# Designing a nanobody against a Clostridiaceae DUF2922 domain-containing protein

The surface this nanobody covers is one face of a helix, plus neighboring strand and loop residues, on a DUF2922 domain-containing protein from Clostridiaceae. It is largely hydrophobic, with some charged and polar side chains. All structures and binding outcomes here are computer predictions based on how a model rates the interface, not measurements.

Target sequence: MADKSLLMTFVNTEGKKVGLRIDNIKENLTEAEISQAMDLILAKNIFNSSGGELKIKDSAQIVEKNVSKFDMRQL

Starting nanobody: QVQLVESGGGLVQAGGSLRLSCAASGSLADFNVIGWYRQAPGKQRELVAAIILGVLTLYADSVKGRFTLSRDNAKNTVYLQMNSLKPEDTAVYYCNVYHTPDYWGQGTQVTVSS

A model of the two together, with the target as the first chain:
């Protein structure tokens, strides 16, 4: 069973990278949806980092975790 | 113009749960960012949770795993389920819809006693 997270990276007014993580993202999240979401985060100024406002969309990545569990008591 | 009315606040002991509701006078489906902020006495208003584009739900680190944001489009209502409440969660909770200018509710008080 795969767990997927979205990691969005921005640059703030001090030029430092700031990451925001969203867990349990839906299947088929598109690049366009991610870009639009990041634009809205900037436009609403949702987060005020310690280095000031977020200014620039830097990158985004989807992180997927796969876990295989084995019951060793049966072997 | 959308009016937002919060409800569900109150006094609760630490470890308890509350469910906040935000009822909107208009369709919430037309808005790209909907969420909850809170403000404790003497502190600045801070984000608690937001739904972005109806598909992404973002939480403040201090509430991850304890709070769940959800939406009922048929009722034009957004819910904040708050579990495992701590005294630090004591604040006025505000519903917000992104717009120019933003729409805000009047707030609902949440008080968590130890």
């Amino acid at each position: 069973m795969a767990d997927k997270s979205l990691l969005m990276t921005f640059v703030n007014t001090e030029g430092k990278k700031v990451g925001l993580r969203i867990d349990n993202i839906k299947e088929n999240l598109t690049e366009a949806e991610i870009s639009q979401a990041m634009d809205l985060i900037l436009a609403k100024n949702i987060f005020n980092s310690s280095g000031g406002e977020l200014k620039i969309k830097d990158s985004a990545q989807i992180v997927e975790k796969n876990v295989s569990k084995f019951d060793m008591r049966q072997l | 113009q959308v009016q937002l009315v919060e409800s569900g606040g109150g006094l609760v002991q630490a470890g308890g749960s509350l469910r906040l509701s935000c009822a909107a006078s208009g369709s919430l489906a037309d808005f790209n960012v909907i969420g909850w902020y809170r403000q404790a006495p003497g502190k600045q208003r801070e984000l608690v949770a937001a739904i972005i584009l109806g598909v992404l739900t973002l939480y403040a680190d201090s509430v991850k795993g304890r709070f769940t944001l959800s939406r009922d489009n048929a009722k034009n209502t957004v819910y904040l389920q708050m579990n495992s409440l701590k005294p630090e969660d004591t604040a006025v909770y505000y519903c917000n819809v992104y717009h120019t200018p933003d729409y805000w509710g009047q707030g609902t008080q949440v008080t968590v006693s130890s």

Numbering runs sequentially along each chain, not by an antibody scheme. The target helix presents Gln36, Ala37, Leu40, Ile41 and Lys44, while Ile22 lies on a strand and Leu29 and Ile46 lie in loops. Each step edits the template, meaning the best design so far, and is compared with it.

## Step 1: I52L

Binder Ile52, in CDR2, rests against Ala37, Leu40 and Ile41 of the target helix. With leucine here, predicted binding is reduced, and the starting design remains the template.

The variant cannot be placed reliably on the target, so its contacts are unknown. Leucine has the same size as isoleucine but branches farther from the backbone, which suggests that its shape fits less well among these particular neighbors.

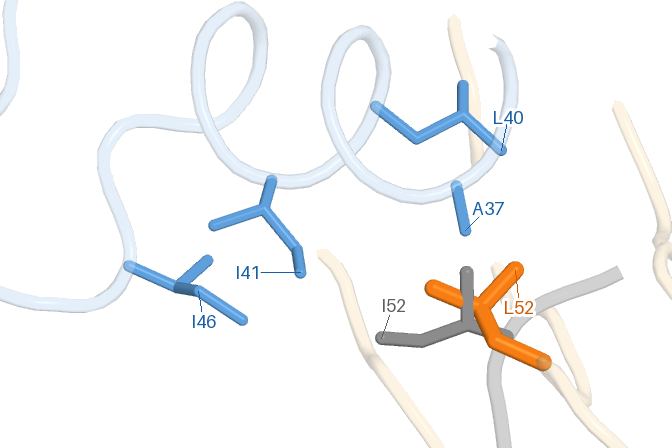
I52L, with the old side chain in gray, the new one in orange, and target Ala37, Leu40, Ile41 and Ile46 in blue. The close-ups each come from a single predicted structure, whose polar contacts are dashed; the text follows the consensus of the predictions, so the two can differ.

## Step 2: L58I

Leu58 belongs to the binder's framework and touches target Phe47. The isoleucine variant scores far below the template and is dropped.

No dependable binding geometry emerges. Isoleucine branches at the beta carbon, and bulk so near the backbone may keep it from reaching the target as leucine does.

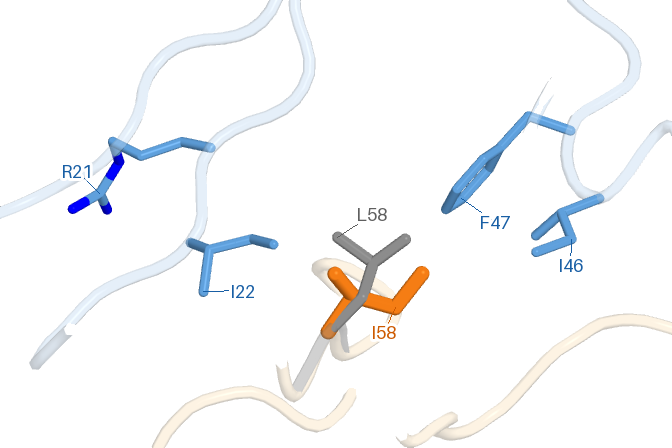
L58I, overlaid on the earlier design's pose, with target Arg21, Ile22, Ile46 and Phe47.

## Step 3: N32Y+V33K

In the binder's CDR1, Asn32 contacts target Leu40, and Val33 contacts Leu40 and Lys44. Together the edits are predicted to diminish binding sharply, and neither is kept.

The modelled complex is too uncertain to read. A lysine beside target Lys44 could bring charge repulsion, and tyrosine could crowd Leu40, but the two effects cannot be separated.

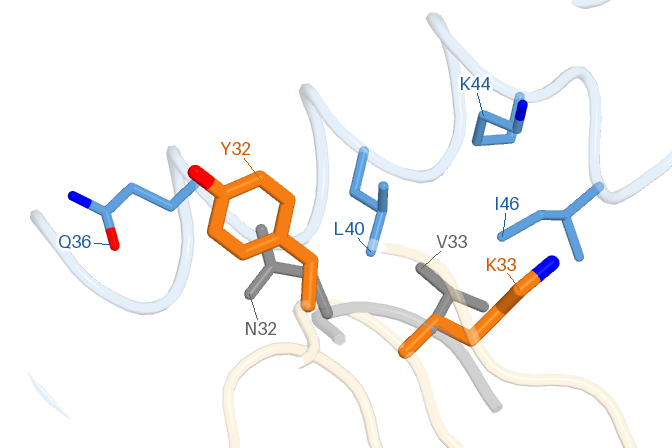
N32Y+V33K with target Gln36, Leu40, Lys44 and Ile46.

## Step 4: T57Y

Thr57, in the binder's CDR2, only grazes target Ile22. Predicted binding is improved with tyrosine, so T57Y enters the template.

Tyr57 itself makes no more than the same glancing contact. Elsewhere, binder Leu58 gains contact with target Ile22, and binder Val33 loses contact with target Lys44. The benefit may be indirect, coming from how the neighboring Leu58 settles against the target strand.

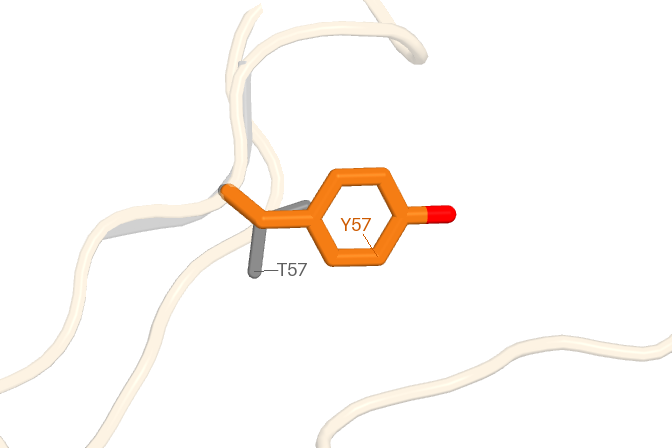
T57Y, with no target residue close enough to be drawn.

## Step 5: N32V+Y57I

Binder Asn32 lies against target Leu40, while the newly added Tyr57 skims target Ile22. With beta-branched hydrophobic residues at both positions, the design scores far below the template, which keeps Asn32 and Tyr57.

There is no trustworthy arrangement to inspect. Position 32 may prefer a small polar residue, position 57 may prefer a ring, or both.

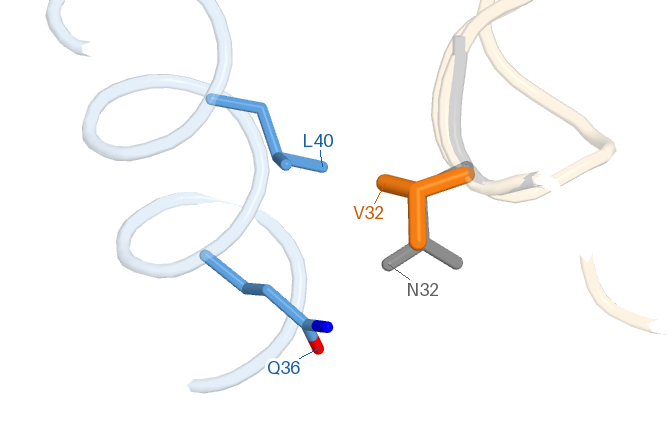
N32V, overlaid on the earlier design's pose, with target Gln36 and Leu40.

## Step 6: L58V

Binder Leu58 now touches both Ile22 and Phe47 of the target. Shortening it to valine is predicted to diminish binding greatly, so leucine stays.

The variant's position on the target is unresolved. Valine shares isoleucine's beta branch and is smaller still, which supports the idea that this site needs reach without bulk near the backbone.

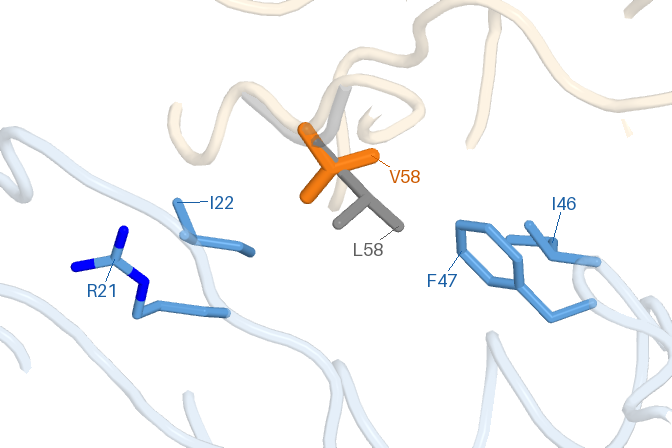
L58V, overlaid on the earlier design's pose, with target Arg21, Ile22, Ile46 and Phe47.

## Step 7: V55Q

Val55, in the binder's CDR2, makes only marginal contact with target Lys26. Predicted binding is greatly reduced with glutamine, and the edit is discarded.

No reliable complex is obtained, and so faint a contact does not explain so large a loss. Valine might help shape the loop that presents binder Leu53 and Leu56 to the target.

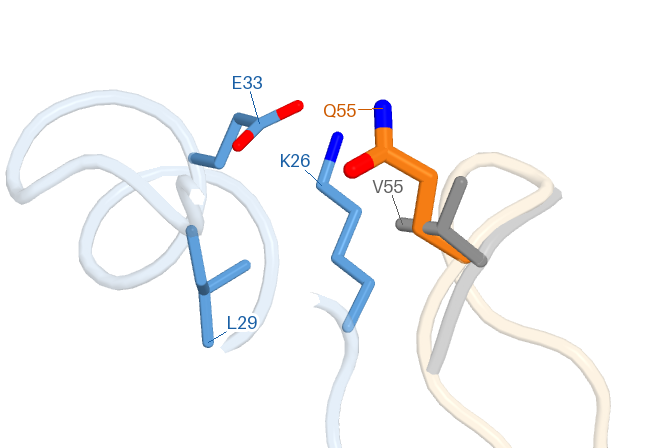
V55Q, overlaid on the earlier design's pose, with target Lys26, Leu29 and Glu33.

## Step 8: L58E

This edit puts a negative charge where binder Leu58 meets target Ile22 and Phe47, not far from target Arg21. The result scores far below the template and is set aside.

Its contacts cannot be assigned with confidence. Burying a carboxylate among hydrophobic side chains is costly, and any attraction to Arg21 apparently fails to compensate.

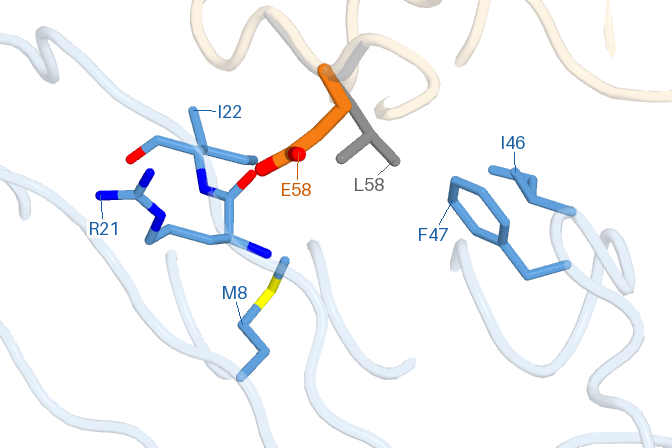
L58E, overlaid on the earlier design's pose, with target Met8, Arg21, Ile22, Ile46 and Phe47.

## Step 9: T100G

Thr100 sits in the binder's CDR3 and has no consistent contact with the target. Glycine is predicted to boost binding, and the template now carries T57Y+T100G.

Gly100 does not engage the target either. However, binder Val33 regains contact with target Lys44, and framework Tyr37 forms a hydrogen bond to that lysine, while binder Tyr98 loses contact with target Ala43. Glycine allows backbone angles that threonine disfavors, so it may let CDR3 sit more comfortably near this end of the helix.

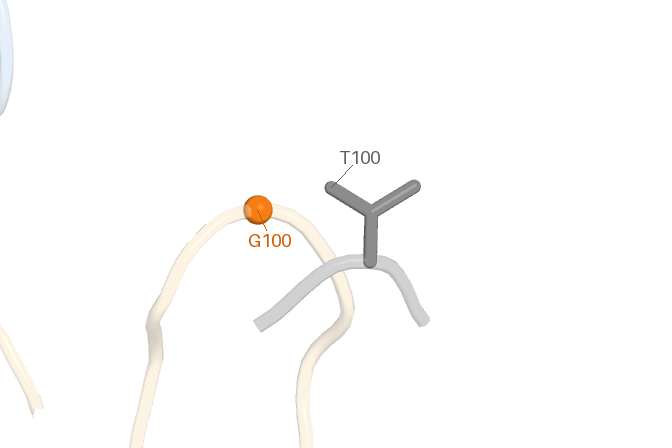
T100G, with the old binder overlaid on the new pose and no target residue close enough to be drawn.

## Step 10: L53F+L58I

Binder Leu53, in CDR2, covers target Gln36, Ala37 and Leu40, and binder Leu58 lies against target Ile22 and Phe47. For this pair, predicted binding is reduced by a wide margin, and the template is retained.

The model gives no firm placement. L58I was very damaging alone in step 2 and could account for the whole loss, so little can be concluded about phenylalanine at 53.

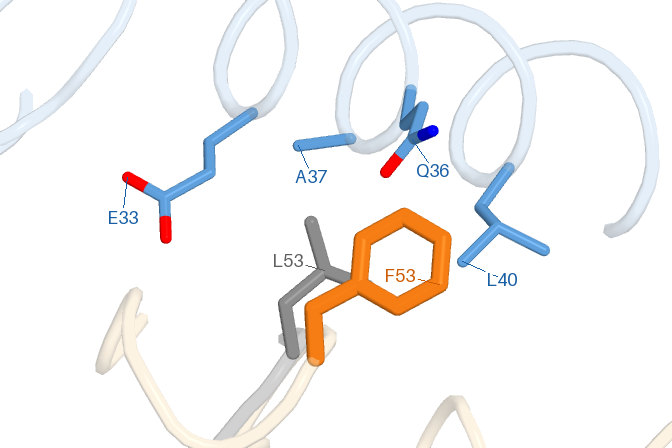
L53F with target Glu33, Gln36, Ala37 and Leu40.

## Step 11: V33F+I52L

Binder Val33 contacts target Leu40 and Lys44, and binder Ile52 contacts target Ala37, Leu40 and Ile41. The pair scores above the template, and both edits are carried forward.

Phe33 lies against Lys44 and reaches target Ile46 instead of Leu40, while Leu52 keeps the partners that isoleucine had. The hydrogen bond from binder Tyr37 to Lys44 is lost. An aromatic ring plausibly suits the surface formed by Ile46 and the hydrocarbon part of the lysine.

I52L alone reduced predicted binding in step 1. Either Phe33 outweighs that cost or leucine fits better in the changed surroundings; without V33F alone, the question stays open.

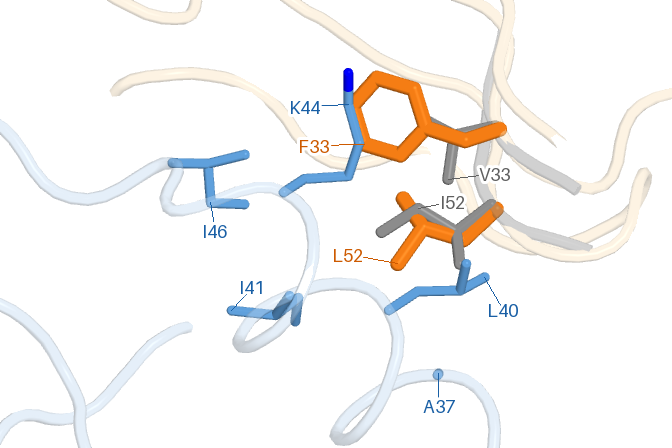
V33F+I52L with target Ala37, Leu40, Ile41, Lys44 and Ile46.

## Step 12: F33Y+Y98W

Binder Phe33 touches target Lys44 and Ile46, and Tyr98, in CDR3, touches target Leu40 and Lys44. Enlarging both aromatics is predicted to diminish binding, so neither edit is adopted.

Both new residues keep those partners, and Trp98 adds target Ala43, so the contacts do not explain the loss. A poorly accommodated hydroxyl at 33 or crowding by tryptophan are possibilities. Touching more of the target does not guarantee a better prediction.

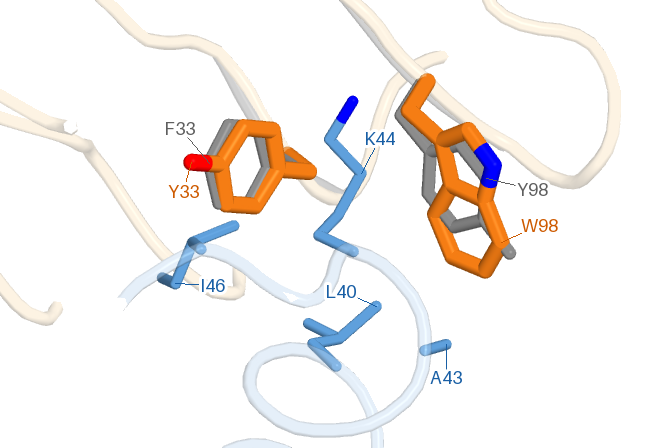
F33Y+Y98W with target Leu40, Ala43, Lys44 and Ile46.

## Step 13: Y57F

This edit removes the hydroxyl from binder Tyr57, which just brushes target Ile22. Predicted binding is essentially unchanged, and the template keeps tyrosine.

Phe57 has the same light contact. The gain in step 4 therefore seems not to depend on the hydroxyl, leaving the ring as the likelier cause.

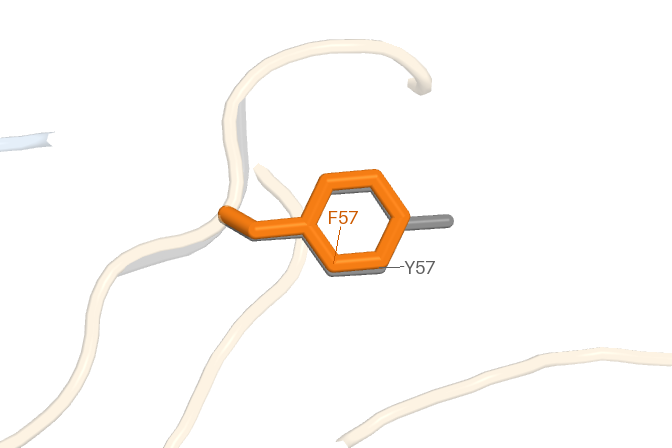
Y57F, with no target residue near enough to be drawn.

## Step 14: L58M

In the current template, binder Leu58 sits against target Ile22 and Ile41. Methionine scores about level with it, and leucine remains.

Met58 keeps Ile22 but loses Ile41. Like leucine, methionine is hydrophobic and lacks a beta branch, which may be why it is tolerated where isoleucine, valine and glutamate are not. Those three were tried on earlier templates, so the comparison is imperfect.

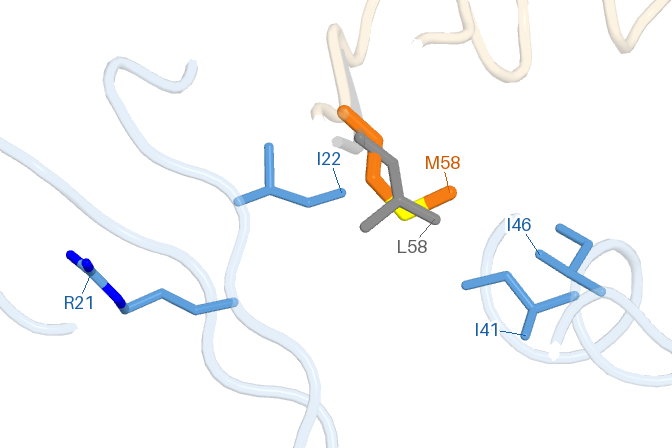
L58M with target Arg21, Ile22, Ile41 and Ile46.

## Step 15: N32D

Binder Asn32 touches target Leu40, and aspartate offers nearly the same shape with a negative charge. The swap leaves predicted binding about the same and is not taken up.

Asp32 still touches Leu40. This contact probably depends more on size than on charge, perhaps because the polar tip stays exposed to water.

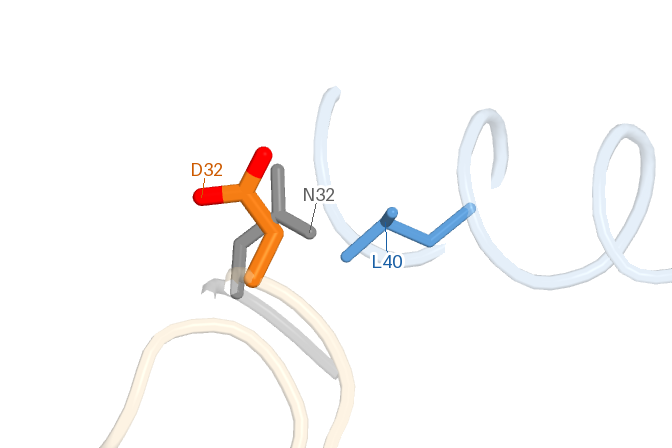
N32D with target Leu40.

## Step 16: L52Y

Binder Leu52 nestles against target Ala37, Leu40 and Ile41. With tyrosine, the design scores far below the template, so leucine is kept.

Tyr52 retains Leu40 and Ile41 but loses Ala37. Binder Leu58 gains target Leu20, but binder Phe33 loses target Ile46, and binder Lys64 loses its hydrogen bond to the backbone of target Arg21. The ring is probably too large for this site and displaces other parts of the interface.

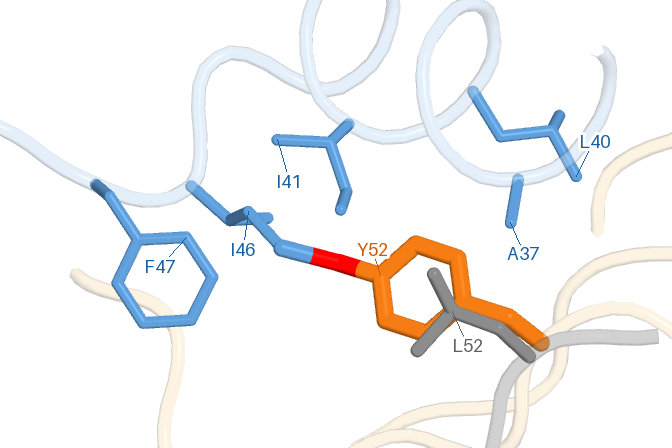
L52Y with target Ala37, Leu40, Ile41, Ile46 and Phe47.

## The final design

The best design is the template from step 11, carrying V33F+I52L+T57Y+T100G. It scores far above the starting nanobody, although its interface is predicted with only moderate confidence.

Final sequence: QVQLVESGGGLVQAGGSLRLSCAASGSLADFNFIGWYRQAPGKQRELVAAILLGVLYLYADSVKGRFTLSRDNAKNTVYLQMNSLKPEDTAVYYCNVYHGPDYWGQGTQVTVSS

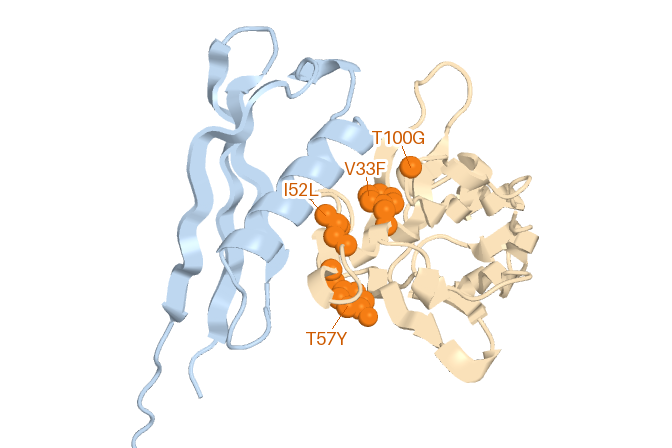
The whole final complex, with the target in pale blue, the binder in pale orange, and the side chains that differ from the start as orange spheres.

## What this target wants from a binder

The predictions favor medium-sized aliphatic side chains against the target's Ala37, Leu40 and Ile41, supplied by binder Leu52 and Leu53. Leucine at 52 is favored only as part of the pair with Phe33. Binder Leu56 and Leu58 extend this hydrophobic cover to target Ile22, and position 58 does best with leucine or methionine.

Around target Lys44, the best-scoring design places Phe33, Tyr37 and Tyr98 against the side chain, with a hydrogen bond from Asn96 and a salt bridge from Asp102. Binder positions 37, 56, 96 and 102 were never varied, so their roles rest on modelled contacts alone.

At the margins of the interface, the predictions favor a binder with asparagine or aspartate at 32, valine at 55, an aromatic ring at 57 and glycine at 100.

They disfavor beta branching or a negative charge at 58, tyrosine at 52 and glutamine at 55. N32Y+V33K, N32V+Y57I and F33Y+Y98W are also disfavored as pairs, though the loss cannot be assigned to either edit within them.